Client: How does an antibody grip a site where acidic loops, which are costly to strip of water, sit beside nonpolar prolines and leucines? The target is a GreA/GreB family elongation factor from Pseudomonadota.

Target sequence: METVAHEIYVSGLDLARLQQLIVNARRDSDMDADYLDRLEAKLERAERVETRAVPPDIVTMNSKVELRDEEVGSVHAYTLVFPENADPANDRISVLAPLGAALLGARVHERIVWRVPTGEKQMRVEKILYQPEAAGDYHL

Starting Fv: VH: QVQLQESGPGLVEPSGTLSLTCAVSGGSISRLYNYTWVRQTPGTGLEWIGEIKNLATTNYNPSLKSRVTISVDKSKNQFSLKLSSVIAADTAAYYCARARVDDQGYRYWGQGTLVTVSS VL: DIQMTQSPSSLSASVGDRVSITCRASQNIFLGVNWYQQKPGKAPKLLINALSPFRSGVPSRVSGSGSGTDFTLTISSLQSEDFATYYCQQGYKSPSTFGQGTKVEIK

Computed backbone of the complex, before any changes:
């Protein structure tokens, strides 16, 4: 499989906030260091772009995303959020959670994979229902 | 290491108010955590009562919603449960619990405290 | 509300046995379920976290499986410390709900 050099795009605003978030999260003994490492590595590979130049088919912070569980065929929508706005029971998934970390930067139709206690979980990004950058919400 | 401890009266008169406090030690109450009350009886098992998350948003079990208040006192590093208009069916062991707001699994629980609604 | 129904309600087993506890949800649980162990006089202890791979203090003989509406907790070789009551829990929809419990007793 050929590796794409810049497969993830992030705005300067999101990058700065995510980098600080990871620094703070490493101080919390409840956090899984492996997932923080994976998220950090993802950001290090990311191409920084102006907010207006973010492609509309990628998942960004505060994007609302429809996910398909291909094992069962069920579909559900989630919003990818910073931890202070997390509420999984009301469809808001933190970027620090394994699912959230896997979602960040994913493209429409991409299969995302993350580790759970029962093994690995897979879901497909079915569509992006809302992306702040595409909607002109540049402050989010 | 974080610890949670329930306290409050073990006996409450019918139609009165059940009032419990959960003291948090080994860590501070913060916006990153979900502070929750759960109760347990032999007949009904574990029942989620409600939560306060992000130090602001409360969610209550609809079956109890009109009678429940959960609140935080950051200065005492405590959160509390009030359940009004109690009946015999509210007799239970009451637990406080904590999870991260980005998680639904309660990693920290208090020891539990039995509250009896007098007949 | 999503109902969580565990089966069996109780079971008797010996040290070394393999035991399985099932949990059925009244509707699809998109993100999976949590599992807890509770011993008499003690608070529940988190064993399986649906949203996180955290497993500190949980032996490898304890595992979860399943998706959709059907979930299973398996203890592959029962130890003396495993005699307890087990609960599943969903946090997918508010209000969060628990199964009624499965008591694992010594034969």
């Amino acid at each position: 499989m050929e590796t794409v050099a810049h497969e993830i795009y992030v705005s300067g605003l999101d990058l700065a906030r995510l980098q600080q978030l990871i620094v703070n999260a490493r101080r919390d003994s409840d956090m899984d260091a492996d997932y923080l490492d994976r998220l950090e590595a993802k950001l290090e590979r990311a191409e920084r772009v102006e907010t207006r130049a973010v492609p509309p088919d990628i998942v960004t912070m505060n994007s609302k995303v429809e996910l398909r569980d291909e094992e069962v065929g069920s579909v559900h929508a989630y919003t990818l959020v910073f931890p202070e706005n997390a509420d999984p029971a009301n469809d808001r998934i933190s970027v620090l959670a394994p699912l959230g970390a896997a979602l960040l930067g994913a493209r429409v139709h991409e299969r995302i994979v993350w580790r759970v206690p029962t093994g690995e979980k897979q879901m497909r990004v079915e569509k992006i229902l809302y992306q702040p950058e595409a909607a002109g919400d540049y402050h989010l | 290491q974080v610890q949670l401890q329930e306290s409050g009266p073990g006996l409450v008169e019918p139609s009165g108010t059940l009032s419990l406090t959960c003291a948090v030690s080994g860590g501070s109450i913060s916006r990153l955590y979900n502070y929750t009350w759960v109760r347990q009886t032999p007949g009904t098992g574990l029942e989620w009562i409600g939560e306060i998350k992000n130090l602001a948003t409360t969610n209550y079990n609809p079956s109890l919603k009109s009678r429940v208040t959960i609140s935080v006192d950051k200065s005492k590093n405590q959160f509390s449960l009030k359940l009004s208009s109690v009946i015999a069916a509210d007799t239970a062991a009451y637990y406080c619990a904590r999870a991260r707001v980005d998680d639904q699994g309660y990693r920290y629980w208090g020891q539990g405290t039995l509250v009896t609604v007098s007949s | 509300d999503i109902q969580m129904t565990q089966s069996p309600s109780s079971l008797s087993a010996s040290v070394g046995d393999r035991v399985s506890i099932t949990c059925r949800a009244s509707q699809n649980i998109f993100l999976g379920v949590n599992w807890y162990q509770q011993k008499p006089g003690k608070a529940p202890k988190l064993l399986i976290n649906a949203l996180s791979p955290f497993r500190s203090g949980v032996p490898s003989r304890v595992s979860g499986s399943g998706s959709g509406t059907d979930f299973t907790l398996t203890i592959s070789s029962l130890q003396s410390e495993d005699f307890a009551t087990y609960y599943c829990q969903q946090g997918y929809k508010s209000p969060s709900t628990f199964g009624q419990g499965t008591k694992v007793e010594i034969k």

Consultant: It has to suit both kinds of surface. Every structure here, and every verdict on whether binding rises, falls or holds, is computed rather than measured. H: and L: mark the antibody's heavy and light chains, each numbered sequentially, and target residues carry no prefix.

Client: What does L:Pro53 to Leu do in CDR-L2?

Consultant: It is predicted to weaken binding. Leucine keeps proline's contacts with Tyr35 and Arg115 but trades Pro98 for Asp32 and Val116. Heavy-chain packing on Ala86, Asp87 and Pro88 also goes, so the rigid proline may help seat the antibody. The start remains the incumbent, our best design so far.

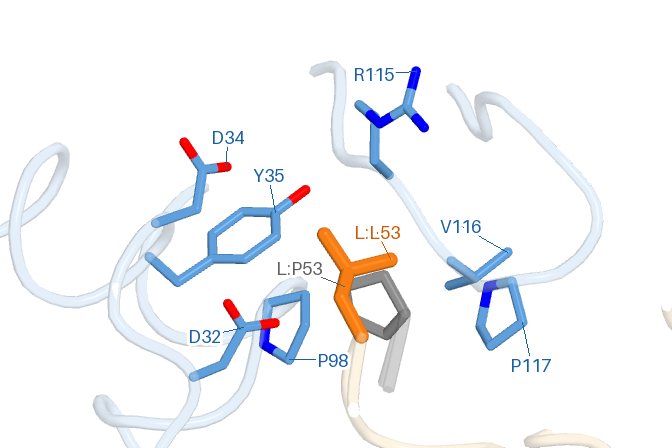
L:Pro53 to Leu, with the old side chain gray, the new one orange, and target residues including Tyr35, Pro98 and Arg115 blue. Only one of the repeated predictions is pictured each time, with dashes for its possible hydrogen bonds; the description keeps to bonds found in a majority of the models.

Client: And H:Arg107 to Phe, in CDR-H3?

Consultant: That design scores below the incumbent. Arginine forms a salt bridge with Asp30 and hydrogen-bonds to its backbone. Phenylalanine can do neither and finds no lasting contact.

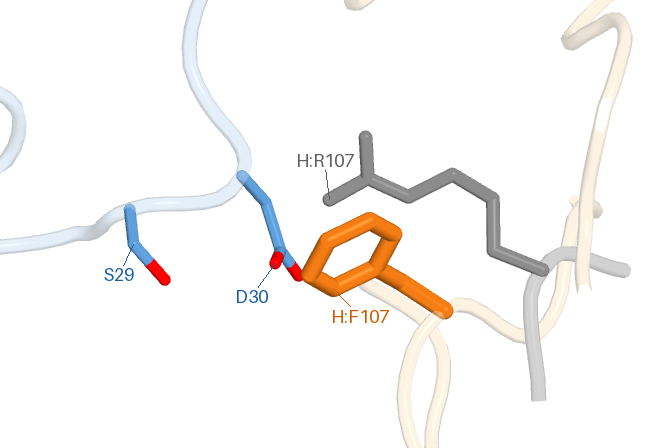
H:Arg107 to Phe beside Ser29 and Asp30.

Client: What about L:Asn49 to Asp, in the framework?

Consultant: It is predicted to strengthen binding and is carried forward. Either residue only grazes Pro117, so local contacts do not explain the gain. Elsewhere, H:Asp102 gains a hydrogen bond to Ser94, while L:Asn28 loses one to Ser74.

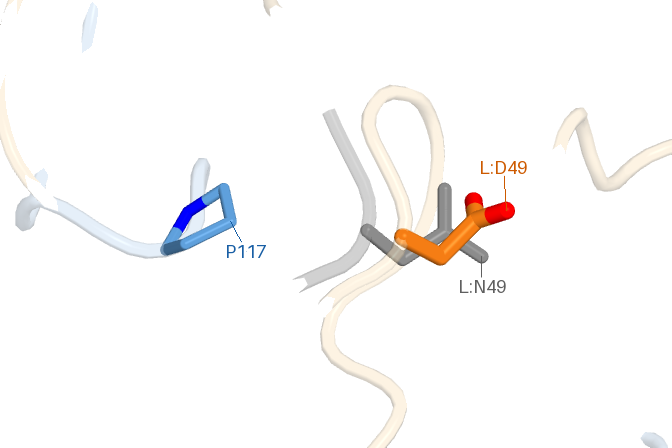
L:Asn49 to Asp near Pro117.

Client: How does L:Phe54 to Trp fare in CDR-L2?

Consultant: It is predicted to be tolerated, without benefit, so the incumbent stays. Phenylalanine has no stable contact, tryptophan merely brushes Pro117, and L:Ile48 loses its packing on that proline.

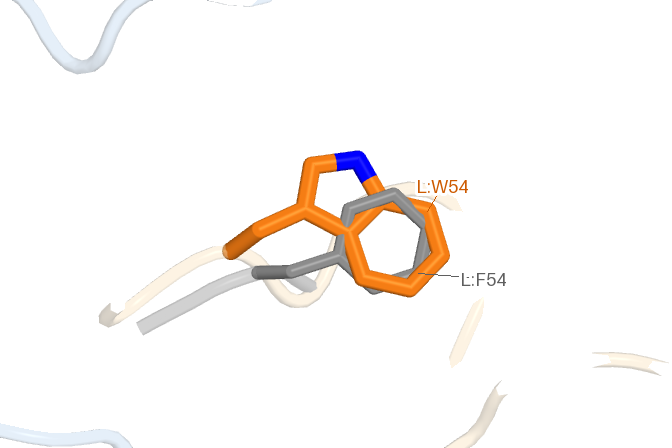
L:Phe54 to Trp, with no target residue close enough to draw.

Client: Suppose we combine H:Arg100 to Val in CDR-H3, L:Pro53 to Gln, and L:Gly91 to Leu in CDR-L3?

Consultant: That is expected to reduce affinity sharply. Valine cannot replace arginine's salt bridge to Asp28, and leucine may crowd the space glycine leaves near Ala89. However, the design has no reliably modelled placement, and no single substitution can be blamed.

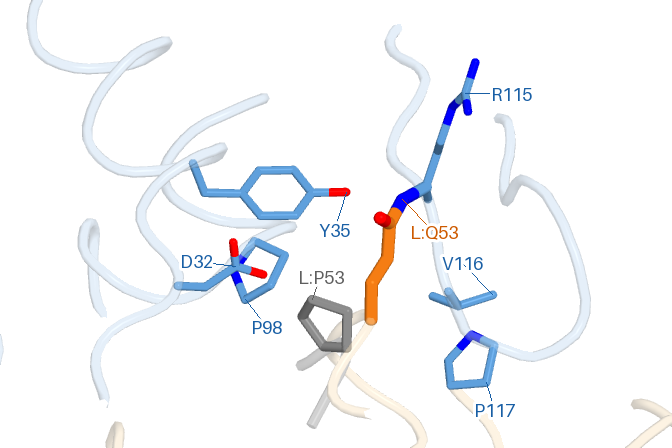
L:Pro53 to Gln with Asp32, Tyr35, Pro98 and Arg115.

Client: What of H:Val101 to Ile and H:Tyr108 to Lys in CDR-H3, with L:Asp49 to Trp?

Consultant: The calculation strongly disfavors them. Isoleucine only skims Pro83 and Ala86, where valine packs, and tryptophan finds no steady partner. Lysine swaps tyrosine's hydrogen bond to Asp30 for a salt bridge, but the whole antibody shifts, and the individual effects cannot be separated.

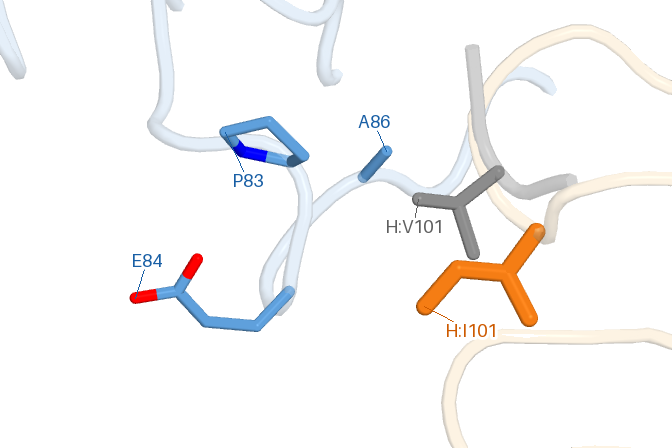
H:Val101 to Ile beside Pro83, Glu84 and Ala86.

Client: And L:Ser52 to Tyr and L:Phe54 to Trp in CDR-L2, with L:Ser94 to Tyr in CDR-L3?

Consultant: This design is expected to enhance affinity and becomes the incumbent. Both serines hardly reach the target. L:Tyr52 lies against Met31, Asp32 and Pro98 and hydrogen-bonds to the Asp32 backbone, while L:Tyr94 hydrogen-bonds to Asp87 and meets Ala89 and Asn90. L:Trp54 has no steady contact here. The tyrosines plausibly fill empty space, though the credit belongs to the set.

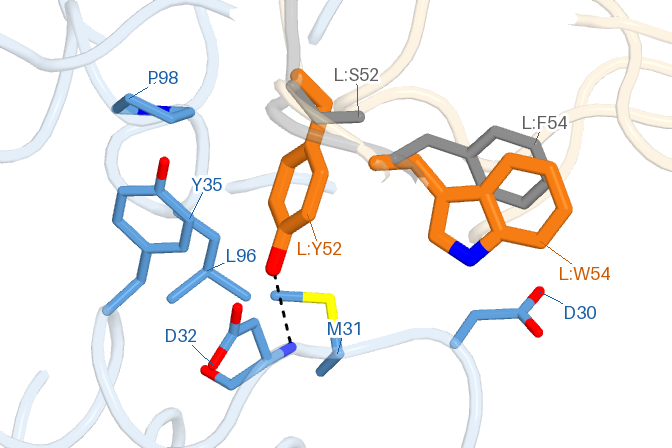
L:Ser52 to Tyr and L:Phe54 to Trp with Met31, Asp32, Tyr35 and Pro98.

Client: What happens with the reversal, L:Asp49 to Asn?

Consultant: It scores about level, so L:Asp49 stays. The faint touch on Pro117 disappears, and L:Tyr52 gains packing as the heavy chain loses some on Pro83. Aspartate's earlier advantage seems to depend on context.

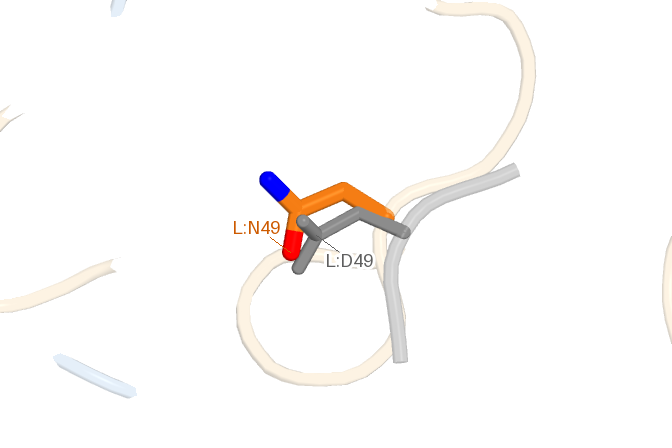
L:Asp49 to Asn, with no target residue within drawing range.

Client: How about H:Gln104 to Thr, in CDR-H3?

Consultant: It is predicted to be advantageous and joins the incumbent. Glutamine scarcely meets Pro88, whereas threonine rests against it, perhaps because a short branched side chain suits that ring. L:Leu31 also gains contact with Ile93, and H:Glu51 no longer sits near the like-charged Asp87.

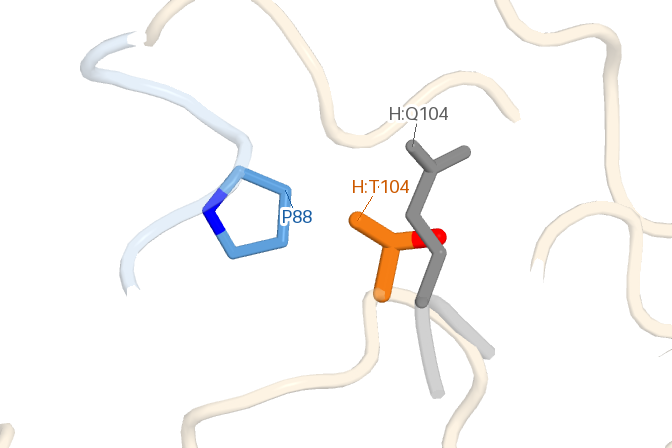
H:Gln104 to Thr beside Pro88.

Client: What does H:Tyr108 to Lys do alone?

Consultant: It is predicted to weaken binding. Tyrosine hydrogen-bonds to Asp30, which lysine barely reaches despite its opposite charge. L:Trp54, which engages Arg115 and Val116 in the incumbent, loses those contacts too.

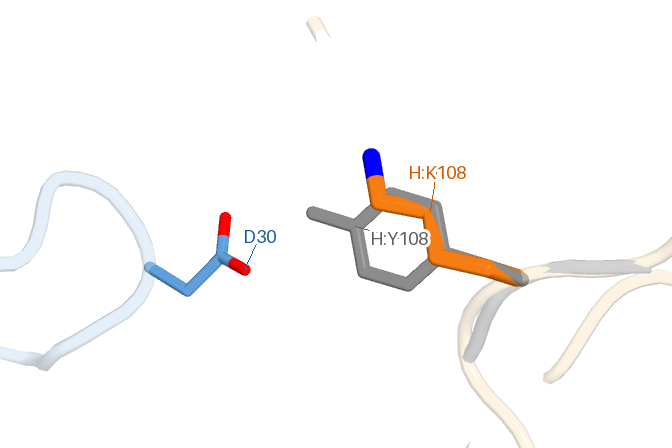
H:Tyr108 to Lys near Asp30.

Client: And H:Asp103 to Tyr, in the same loop?

Consultant: Predicted affinity is essentially unchanged, and the incumbent stands. Aspartate just brushes Pro88, while tyrosine hydrogen-bonds to the Asp30 backbone. That gain may be offset in CDR-L1, where L:Phe30 loses Leu67, Asp69 and Ser74.

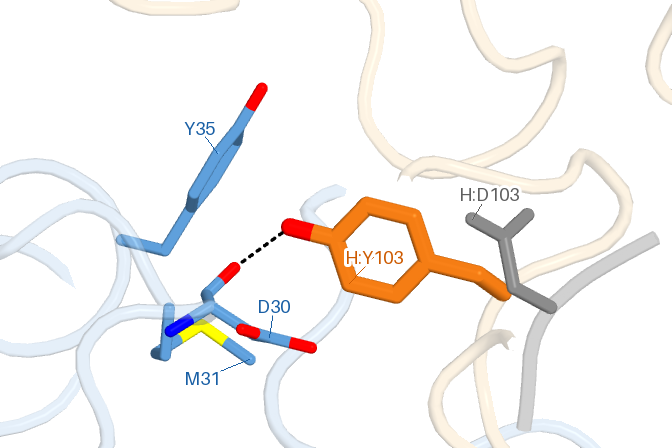
H:Asp103 to Tyr with Asp30, Met31 and Tyr35.

Client: What comes of H:Arg100 to Thr?

Consultant: The calculation disfavors it. The salt bridge to Asp28 vanishes, and threonine makes no lasting contact, suggesting that this position needs arginine's reach and charge. H:Tyr108 also loses its bond to Asp30.

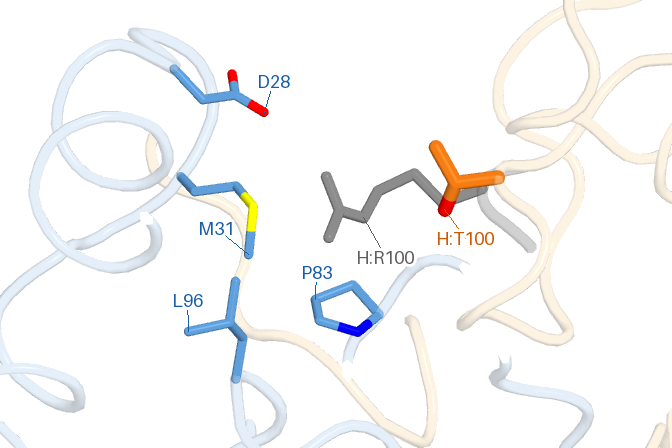
H:Arg100 to Thr with Asp28, Met31, Pro83 and Leu96.

Client: Suppose H:Lys53 to Trp in CDR-H2 accompanies H:Tyr108 to Lys and L:Pro53 to Trp?

Consultant: Together they are predicted to be severely damaging. H:Trp53 gives up the salt bridge to Asp87 and only grazes Ala86. L:Trp53 loses Pro98 and contacts Tyr35 and Arg115, while L:Trp54 loses Arg115 and Val116. H:Lys108 does form a salt bridge with Asp30, but that does not rescue the combination.

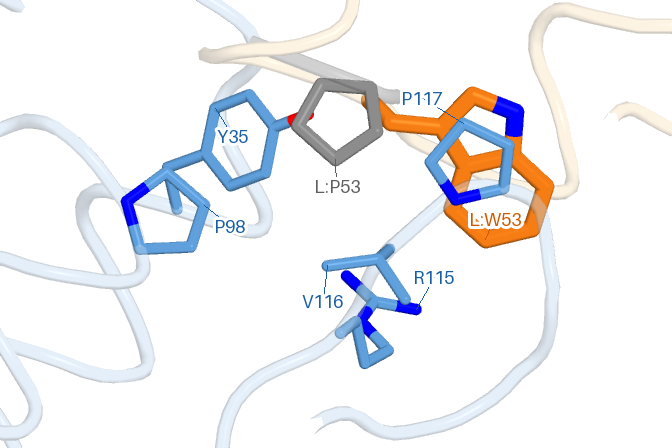
L:Pro53 to Trp with Tyr35, Pro98, Arg115, Val116 and Pro117.

Client: What about L:Pro53 to Arg by itself?

Consultant: It scores far below the incumbent. Proline nestles among Pro98, Val116 and Pro117, whereas arginine makes only glancing contacts with Met31, Asp32, Leu96 and Ala97. A long, charged side chain probably fits that nonpolar patch poorly.

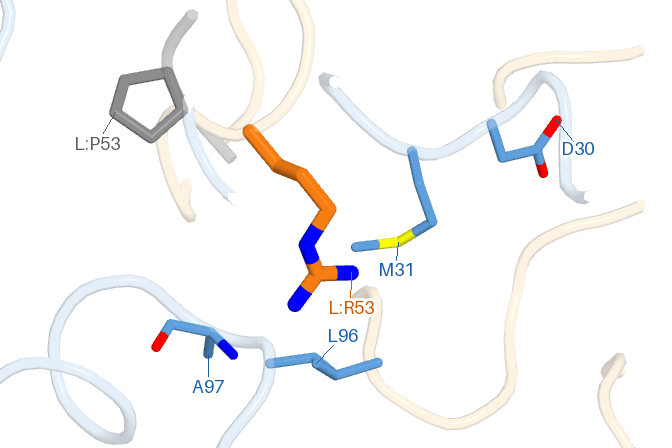
L:Pro53 to Arg, with the old binder laid onto the new pose, near Asp30, Met31, Leu96 and Ala97.

Client: And L:Tyr52 to Phe?

Consultant: It is predicted to be tolerated, with no gain, so tyrosine stays. Phenylalanine keeps Leu96 and Ala97, loses the hydrogen bond to the Ala97 backbone, and adds contacts with Met31 and Tyr35. The ring appears to matter more than the hydroxyl.

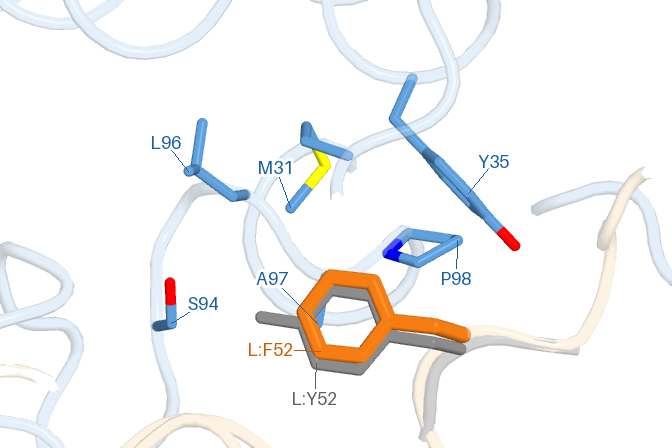
L:Tyr52 to Phe with Met31, Tyr35, Leu96 and Ala97.

Client: How does H:Asp102 to Arg fare in CDR-H3?

Consultant: It is expected to reduce affinity. Arginine gains a salt bridge to Asp28 but gives up aspartate's hydrogen bond to Ser94 and its packing on Pro83, and H:Tyr108 loses its bond to Asp30. Since H:Arg100 already pairs with Asp28, another cation may add little.

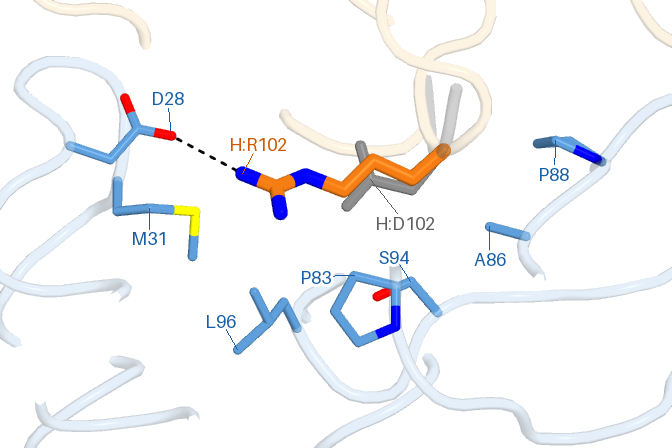
H:Asp102 to Arg with Asp28, Pro83 and Ser94.

Client: Which design comes out best overall?

Consultant: The one carrying L:Asn49 to Asp, L:Ser52 to Tyr, L:Phe54 to Trp, L:Ser94 to Tyr and H:Gln104 to Thr. It scores far above the start, and its interface is predicted with confidence.

Final Fv: VH: QVQLQESGPGLVEPSGTLSLTCAVSGGSISRLYNYTWVRQTPGTGLEWIGEIKNLATTNYNPSLKSRVTISVDKSKNQFSLKLSSVIAADTAAYYCARARVDDTGYRYWGQGTLVTVSS VL: DIQMTQSPSSLSASVGDRVSITCRASQNIFLGVNWYQQKPGKAPKLLIDALYPWRSGVPSRVSGSGSGTDFTLTISSLQSEDFATYYCQQGYKYPSTFGQGTKVEIK

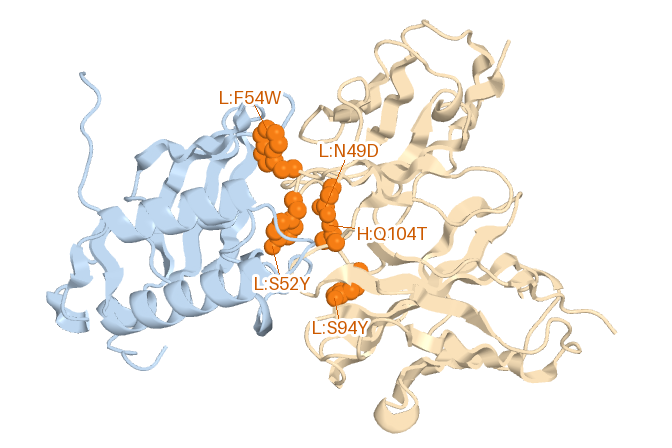
The whole final complex, with the target pale blue, the binder pale orange, and side chains that differ from the start as orange spheres.

Client: So what does this target want from a binder?

Consultant: The predictions favor well-placed polar partners on the heavy chain: H:Arg100 for Asp28, H:Tyr108 for Asp30, H:Asp102 for Ser94 and, less directly tested, H:Lys53 for Asp87. They also prefer arginine to phenylalanine at H:107, although its Asp30 contact is absent from the final model.

For the less polar surface, they favor compact H:Thr104 on Pro88 and rigid L:Pro53 against Pro98, Val116 and Pro117. Aromatics are favored as a group: L:Tyr52, or phenylalanine, on Leu96 and Ala97, L:Trp54 by Tyr35 and Arg115, and L:Tyr94 on Ala89. L:Phe30 covers the strands around His76 and Tyr78, though no substitution tests it.

The calculations argue against replacing L:Pro53 with a larger side chain, removing the arginines that face the acidic loop, or adding positive charge merely because the target is acidic. Here, every design that trades an existing hydrogen bond for a new salt bridge scores below its incumbent.